Client: The target is a nucleotidyltransferase-like protein from Gammaproteobacteria.

Target sequence: MSISKLNLPVNIAGYGFWQKLAGLPFVKAVYLFGSRARGDARPKSDIDLAVNCPEASLKQWQEVLDIVEDADTLLAINVIRYDHLGDSVFRHKIDQSKVVVYESRNA

Starting binder: MTVEELYEVAEELREAGQEALSEEEPSLEDHEELKEATEELLQDVEEGKLEGVSPADRKRLVRILRQADFRFDMYYEVGEEYLEEKASQ

Structure prediction before any mutation:
Amino acid sequence: MSISKLNLPVNIAGYGFWQKLAGLPFVKAVYLFGSRARGDARPKSDIDLAVNCPEASLKQWQEVLDIVEDADTLLAINVIRYDHLGDSVFRHKIDQSKVVVYESRNA
Amino acid sequence: MTVEELYEVAEELREAGQEALSEEEPSLEDHEELKEATEELLQDVEEGKLEGVSPADRKRLVRILRQADFRFDMYYEVGEEYLEEKASQ
């Protein structure tokens, strides 16, 4: 799978963890949210991700966390499990700014 | 507390933070104890005051606890905003 069609800010598009996340078969989507998705990030702003993996086991979810924790960047990467948010105020806040980085075509 | 127990606590706090974000409506009284525990444990781990914690374990524990801290911070920031907006209507 390629992420070449993704709407990532250029300064964070080159990290390898994007491809690793998109390569997980149980990941249906990866969203960027927060200041980097809004376009008002500072150079050292966190990378805020929401990952949609509704069929993932806890062990599979740990794979997502491991990829992020091992990422080759000094920036903090924050990860929220999108499919666990329900119809919450927090999901709606994420939805206001989110950018689709990856979405499975056969999900 | 062993390093294994530290990981268990850190992972439980991270999961609790994720679960808090599933609530349809926030309450500013909820999760205060867990938020404070997260902040305190993160500080203790970062300061290197915990016996038997290697530099590698410290780095990993900080990453886990910063995820928990992020989720509780989001809970209160977004929750405060929501409740203030609701009260103004």
């Amino acid at each position: 799978m390629s992420i070449s069609k993704l709407n990532l800010p250029v300064n964070i598009a080159g990290y390898g963890f994007w491809q690793k996340l998109a390569g997980l078969p149980f990941v249906k989507a990866v969203y960027l949210f927060g200041s980097r998705a809004r376009g008002d990030a500072r150079p050292k702003s966190d990378i805020d991700l929401a990952v949609n993996c509704p069929e993932a086991s806890l062990k599979q979810w740990q794979e997502v966390l491991d990829i992020v924790e091992d990422a080759d960047t000094l920036l903090a990467i924050n990860v929220i499990r999108y499919d666990h948010l329900g119809d919450s105020v927090f999901r709606h806040k994420i939805d206001q700014s989110k950018v689709v980085v990856y979405e499975s075509r056969n999900a | 507390m062993t390093v294994e127990e530290l990981y268990e606590v850190a992972e439980e706090l991270r999961e609790a933070g994720q679960e808090a974000l599933s609530e349809e409506e926030p309450s500013l009284e909820d999760h205060e104890e867990l938020k404070e525990a997260t902040e305190e444990l993160l500080q203790d781990v970062e300061e290197g005051k915990l016996e038997g914690v290697s530099p590698a374990d410290r780095k990993r524990l900080v990453r886990i606890l910063r995820q928990a801290d992020f989720r509780f911070d989001m809970y209160y920031e977004v929750g405060e905003e929501y409740l203030e907006e609701k009260a103004s209507q």

Consultant: Every structure and binding effect discussed here is a prediction rather than a measurement.

Client: The first step is V9T. What happens?

Consultant: Predicted affinity is essentially unchanged. Neither valine nor threonine at this spot in the binder's first helix keeps any contact with the target. The starting design remains the template.

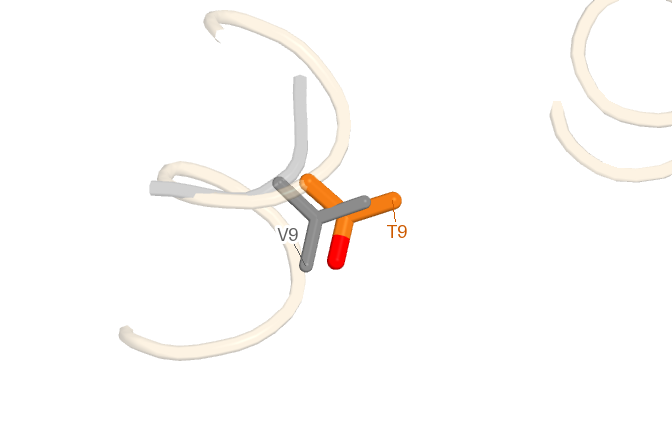
V9T, with no target residue near enough to draw; close-ups show old side chains in gray, new ones in orange and target residues in blue. These views use one predicted model apiece and draw its polar contacts as dashes; the text follows the consensus of the predictions, so the two can differ.

Client: And F70S?

Consultant: Predicted affinity falls. Phe70, in the binder's third helix, lies against the target's Phe33, Asp48, Asn78 and Ile80, whereas serine only hydrogen-bonds to Asn78. That bond probably cannot replace the ring's broad coverage, so Phe70 stays.

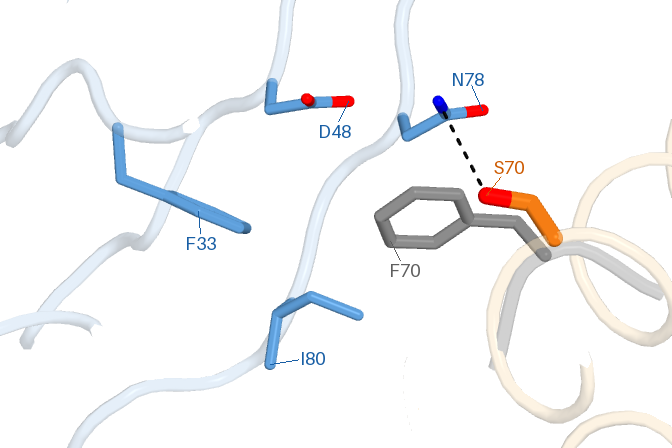
F70S beside target Phe33, Asp48, Asn78 and Ile80.

Client: What about L21W?

Consultant: It is predicted to bind about as tightly, and the template stands. Tryptophan keeps the leucine's contacts with target Ile80 and Phe90 and adds Phe33, Leu85 and Ile94. However, binder Phe70 and Met74 lose Ile80, so the larger ring may simply take over its neighbours' packing.

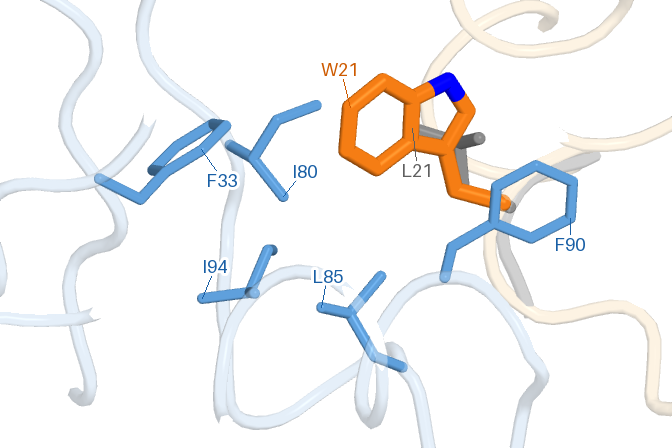
L21W with target Phe33, Ile80, Leu85, Phe90 and Ile94.

Client: How does S22Y fare?

Consultant: Predicted affinity falls sharply, and the change is dropped. The binder's Ser22 only grazes target His84, Leu85 and Ser88. Tyrosine presses against His84 and Leu85 and bonds to the His84 backbone, but binder Gln67 loses its hydrogen bonds to the backbone of target Ile77 and Val79. The bulk may shift the binder.

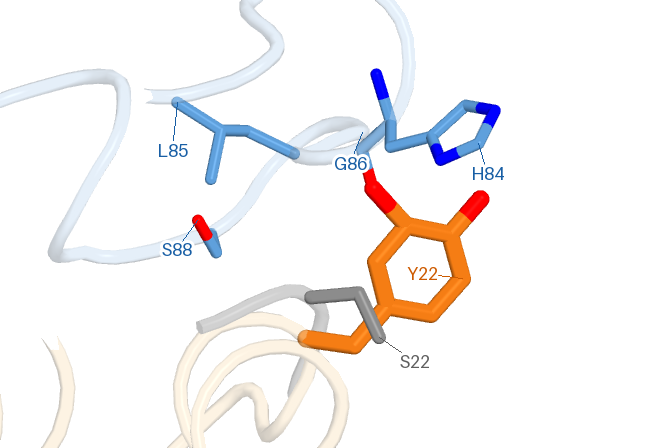
S22Y near target His84, Leu85, Gly86 and Ser88.

Client: And S22I, at the same position?

Consultant: It too is predicted to bind far more weakly, so serine stays. Isoleucine reaches target Leu85, while binder Gln18 loses target Arg81 and binder Leu21 loses target Ile80. Together, these steps suggest little room here.

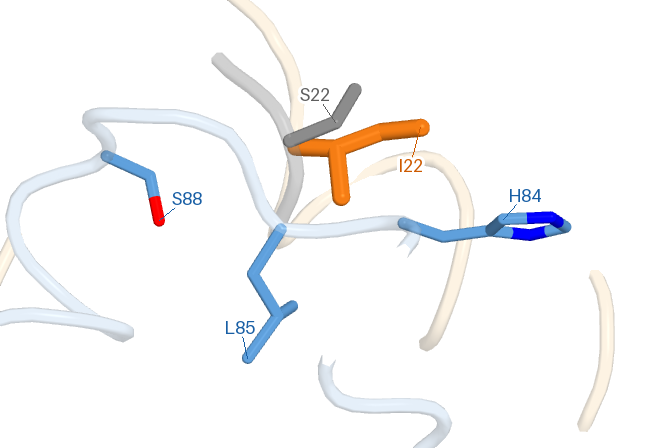
S22I near target His84, Leu85 and Ser88.

Client: Next comes L21A/F70I/Y75M/V78A.

Consultant: Predicted affinity drops steeply, and the template is retained. All the original side chains touch the target's hydrophobic surface around Ile80 and Phe90. Trimming them together plausibly removes too much packing, but no reliable binding arrangement emerges, so the new contacts are unknown.

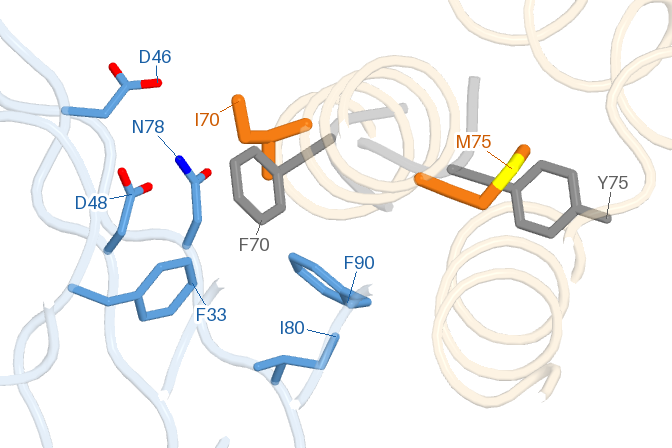
F70I/Y75M with target Phe33, Asp48, Asn78, Ile80 and Phe90.

Client: What does L21Y/F70L/V78W do?

Consultant: This design is predicted to bind much more weakly and is set aside. On the binder, Tyr21 keeps the leucine's contacts and Trp78 extends to target Phe33 and Ile94, but Leu70 gives up target Phe33, Asp48 and Ile80. Binder Gln67 also loses its bonds to the target backbone. Losing the Phe70 ring may contribute, though the changes cannot be separated.

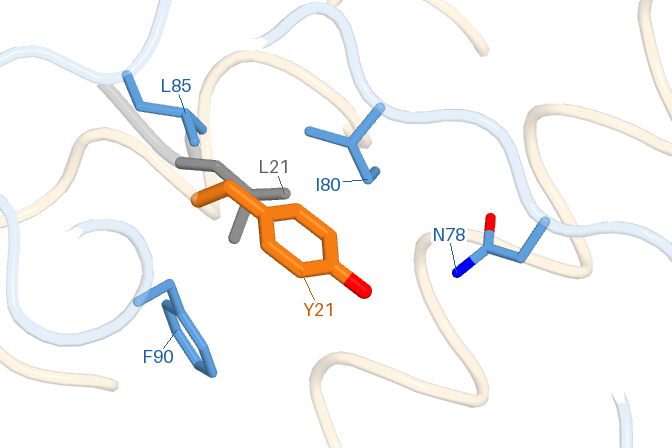
L21Y with target Asn78, Ile80, Leu85 and Phe90.

Client: And R14Q/L21I/M74F?

Consultant: Predicted affinity falls, leaving the template as it is. Binder position 14 loses its salt bridge to target Glu69, and binder Gln18 lets go of target Arg81. The new Ile21 and Phe74 touch more of the target's hydrophobic patch, but the lost polar contacts may outweigh that.

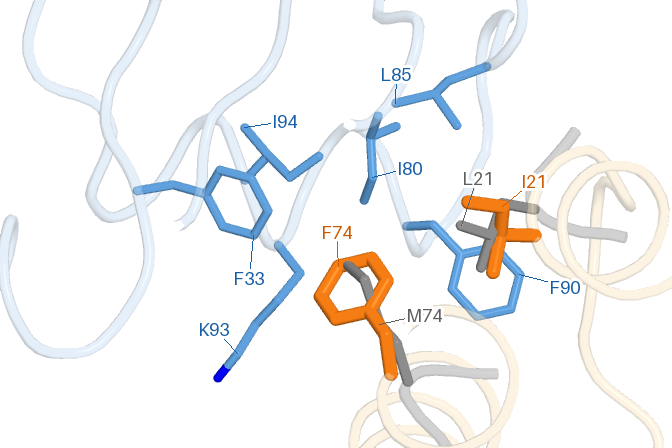
M74F/L21I with target Phe33, Ile80, Leu85, Phe90, Lys93 and Ile94.

Client: What about E11K/E15D/R66K/R71L?

Consultant: It is predicted to bind more tightly and becomes the template. Binder position 71 trades a hydrogen bond to the target's Val79 backbone for leucine packing against Ile80. Positions 11 and 15 stay clear of the target, and 66 still only brushes its Asn78. Elsewhere, binder Arg60 gains a salt bridge to target Asp70, and binder Arg63 bonds to the backbone of target Ala71 and Thr73. Leucine suits a nonpolar neighbour, but no single change can take the credit.

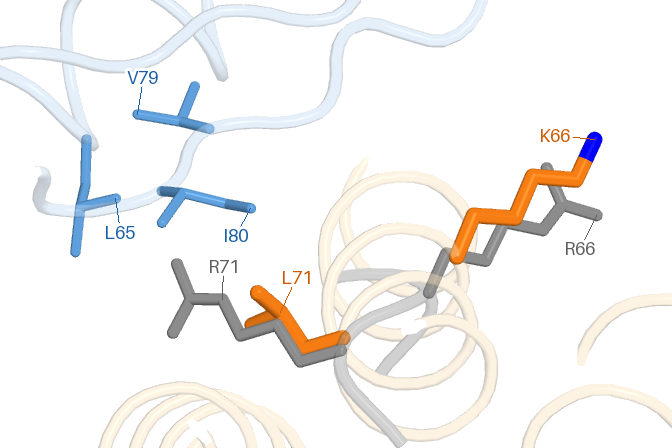
R71L/R66K near target Leu65, Val79 and Ile80.

Client: Now M74F on its own?

Consultant: Predicted affinity rises, and Phe74 joins the template. Like methionine, it touches target Ile80, Phe90 and Ile94, and it also reaches Lys93. A broad, rigid ring probably fills this patch better. Its earlier appearance in a design with weaker predicted binding shows how a combination can hide a useful change.

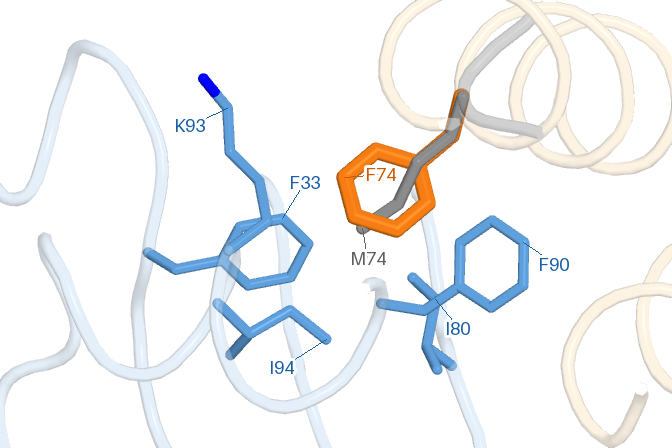
M74F among target Phe33, Ile80, Phe90, Lys93 and Ile94.

Client: How about R14K/E23V/P26L?

Consultant: Predicted affinity falls a long way, so none is kept. Binder Lys14 preserves the salt bridge to target Glu69 but lacks arginine's packing against Leu65. In the binder's loop, Val23 loses a glancing contact, and Leu26 holds target Phe90 but not Val89. Binder Gln18 also stops packing against target Ile80 and Arg81. These losses may add up, and removing proline may loosen the loop.

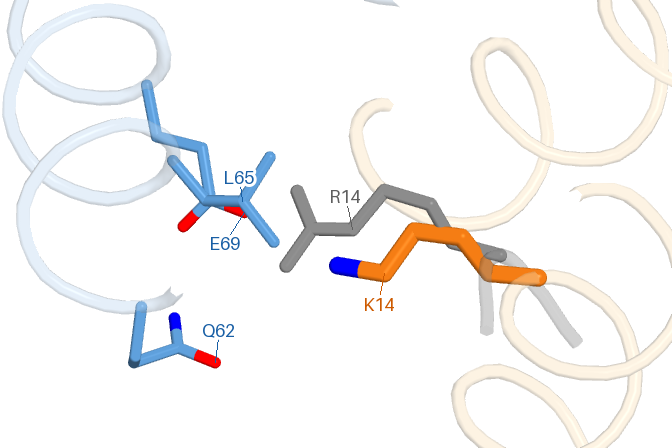
R14K near target Gln62, Leu65 and Glu69.

Client: And Y7F/S22T/Y75F?

Consultant: This one is predicted to bind more tightly and is the new template. Binder position 7 remains away from the target, Thr22 skims target His84 as serine did, and Phe75 rests on target Phe90 as tyrosine did. Binder Gln18 gains a hydrogen bond to the target's Val79 backbone, but the changed residues' own contacts don't explain the gain.

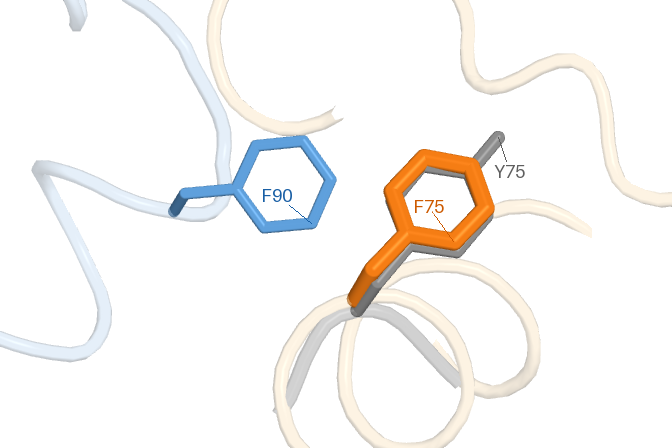
Y75F beside target Phe90.

Client: What does V78I bring?

Consultant: Predicted affinity holds level, and valine stays. Both side chains touch target Val89, Phe90 and Lys93, so the extra carbon finds no new partner. Binder Glu81 loses its salt bridge to Lys93 at no evident net cost.

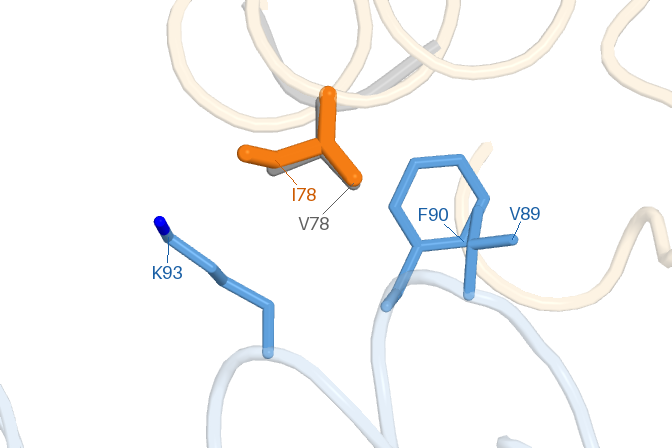
V78I with target Val89, Phe90 and Lys93.

Client: Then Q18I/A20R/V78L/Y82N?

Consultant: It is predicted to bind far more weakly and is not adopted. Binder Ile18 cannot form glutamine's hydrogen bonds to the backbone of target Val79 and Arg81, and it loses Ile80 too. Binder Asn82 scarcely reaches target Val89, where tyrosine rested. Positions 20 and 78 keep similar contacts, so 18 and 82 are the likelier causes.

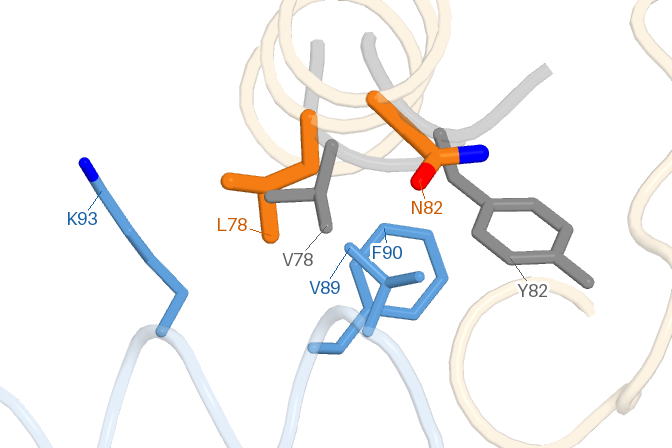
V78L/Y82N with target Val89, Phe90 and Lys93.

Client: What about K11R?

Consultant: Predicted affinity barely moves, so lysine stays. Arginine forms a salt bridge to target Glu69, where lysine made no lasting contact. Binder Arg14 and Arg60 already pair with that glutamate, so another partner may add little.

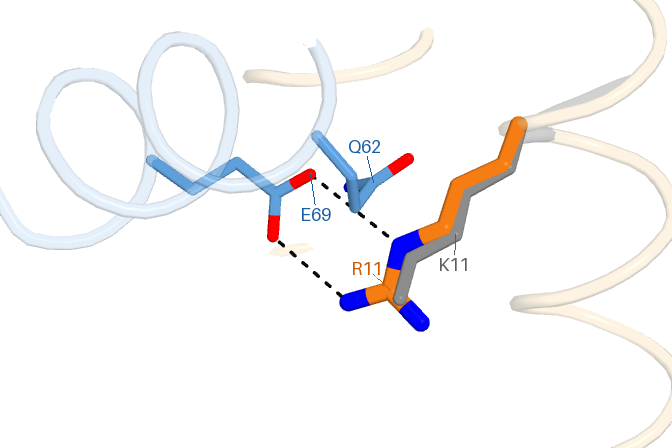
K11R near target Gln62 and Glu69.

Client: And Q18Y/L21H/T22R/R60Y?

Consultant: Predicted affinity falls heavily, and the template stands. Binder Tyr18 keeps the bond to the target's Arg81 backbone but exchanges Val79 and Ile80 for contacts around His84 and Leu85. Binder His21 also leaves Ile80, Arg22 bonds to the target's His84 backbone, and Tyr60 forfeits the salt bridges to target Glu69 and Asp70. The new contacts apparently cannot make up for these losses.

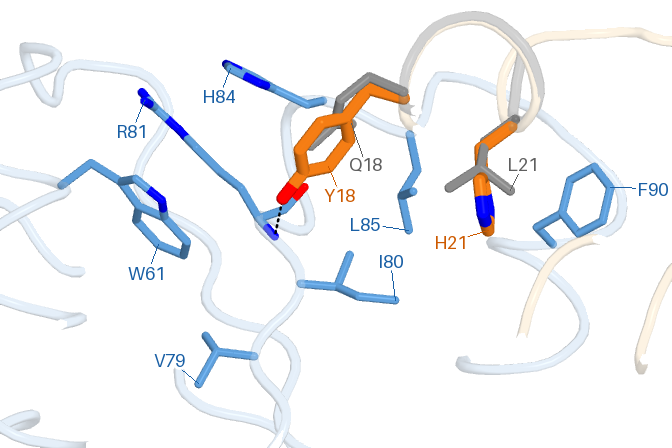
Q18Y/L21H, with the old binder laid onto the new pose, near target Val79, Ile80, Arg81, His84, Leu85 and Phe90.

Client: Which design comes out best overall?

Consultant: The template carrying Y7F/E11K/E15D/S22T/R66K/R71L/M74F/Y75F. It is predicted to bind far more tightly than the starting design, with a confidently modelled interface.

Final binder: MTVEELFEVAKELRDAGQEALTEEEPSLEDHEELKEATEELLQDVEEGKLEGVSPADRKRLVRILKQADFLFDFFYEVGEEYLEEKASQ

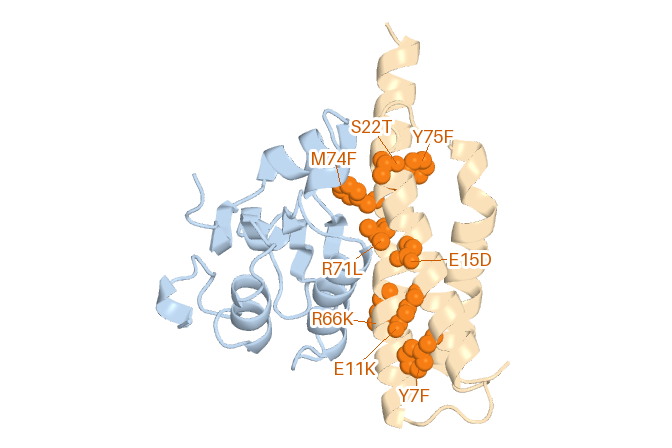
The whole final complex, with the target pale blue, the binder pale orange and side chains that differ from the start as orange spheres.

Client: So what does this target want from a binder?

Consultant: The predictions favor hydrophobic coverage of the target's Phe33, Ile80, Val89, Phe90 and Ile94. Phenylalanines at binder positions 70 and 74 have the most direct support. Around them, the best design uses Leu21, Pro26, Leu71, Phe75, Val78 and Tyr82.

Polar contacts border that patch. Binder Gln18, Arg63 and Gln67 hydrogen-bond to the target's backbone, while binder Arg14 and Arg60 meet the acidic site formed by target Glu69 and Asp70. Their individual contributions are untested.

The predictions favor keeping binder position 22 small, as serine or threonine. They argue against shrinking Phe70, trimming several hydrophobic residues together, and combinations that sacrifice Gln18 or those arginines. Extra bulk at 21 or 78, or another salt bridge to target Glu69, brings no predicted gain.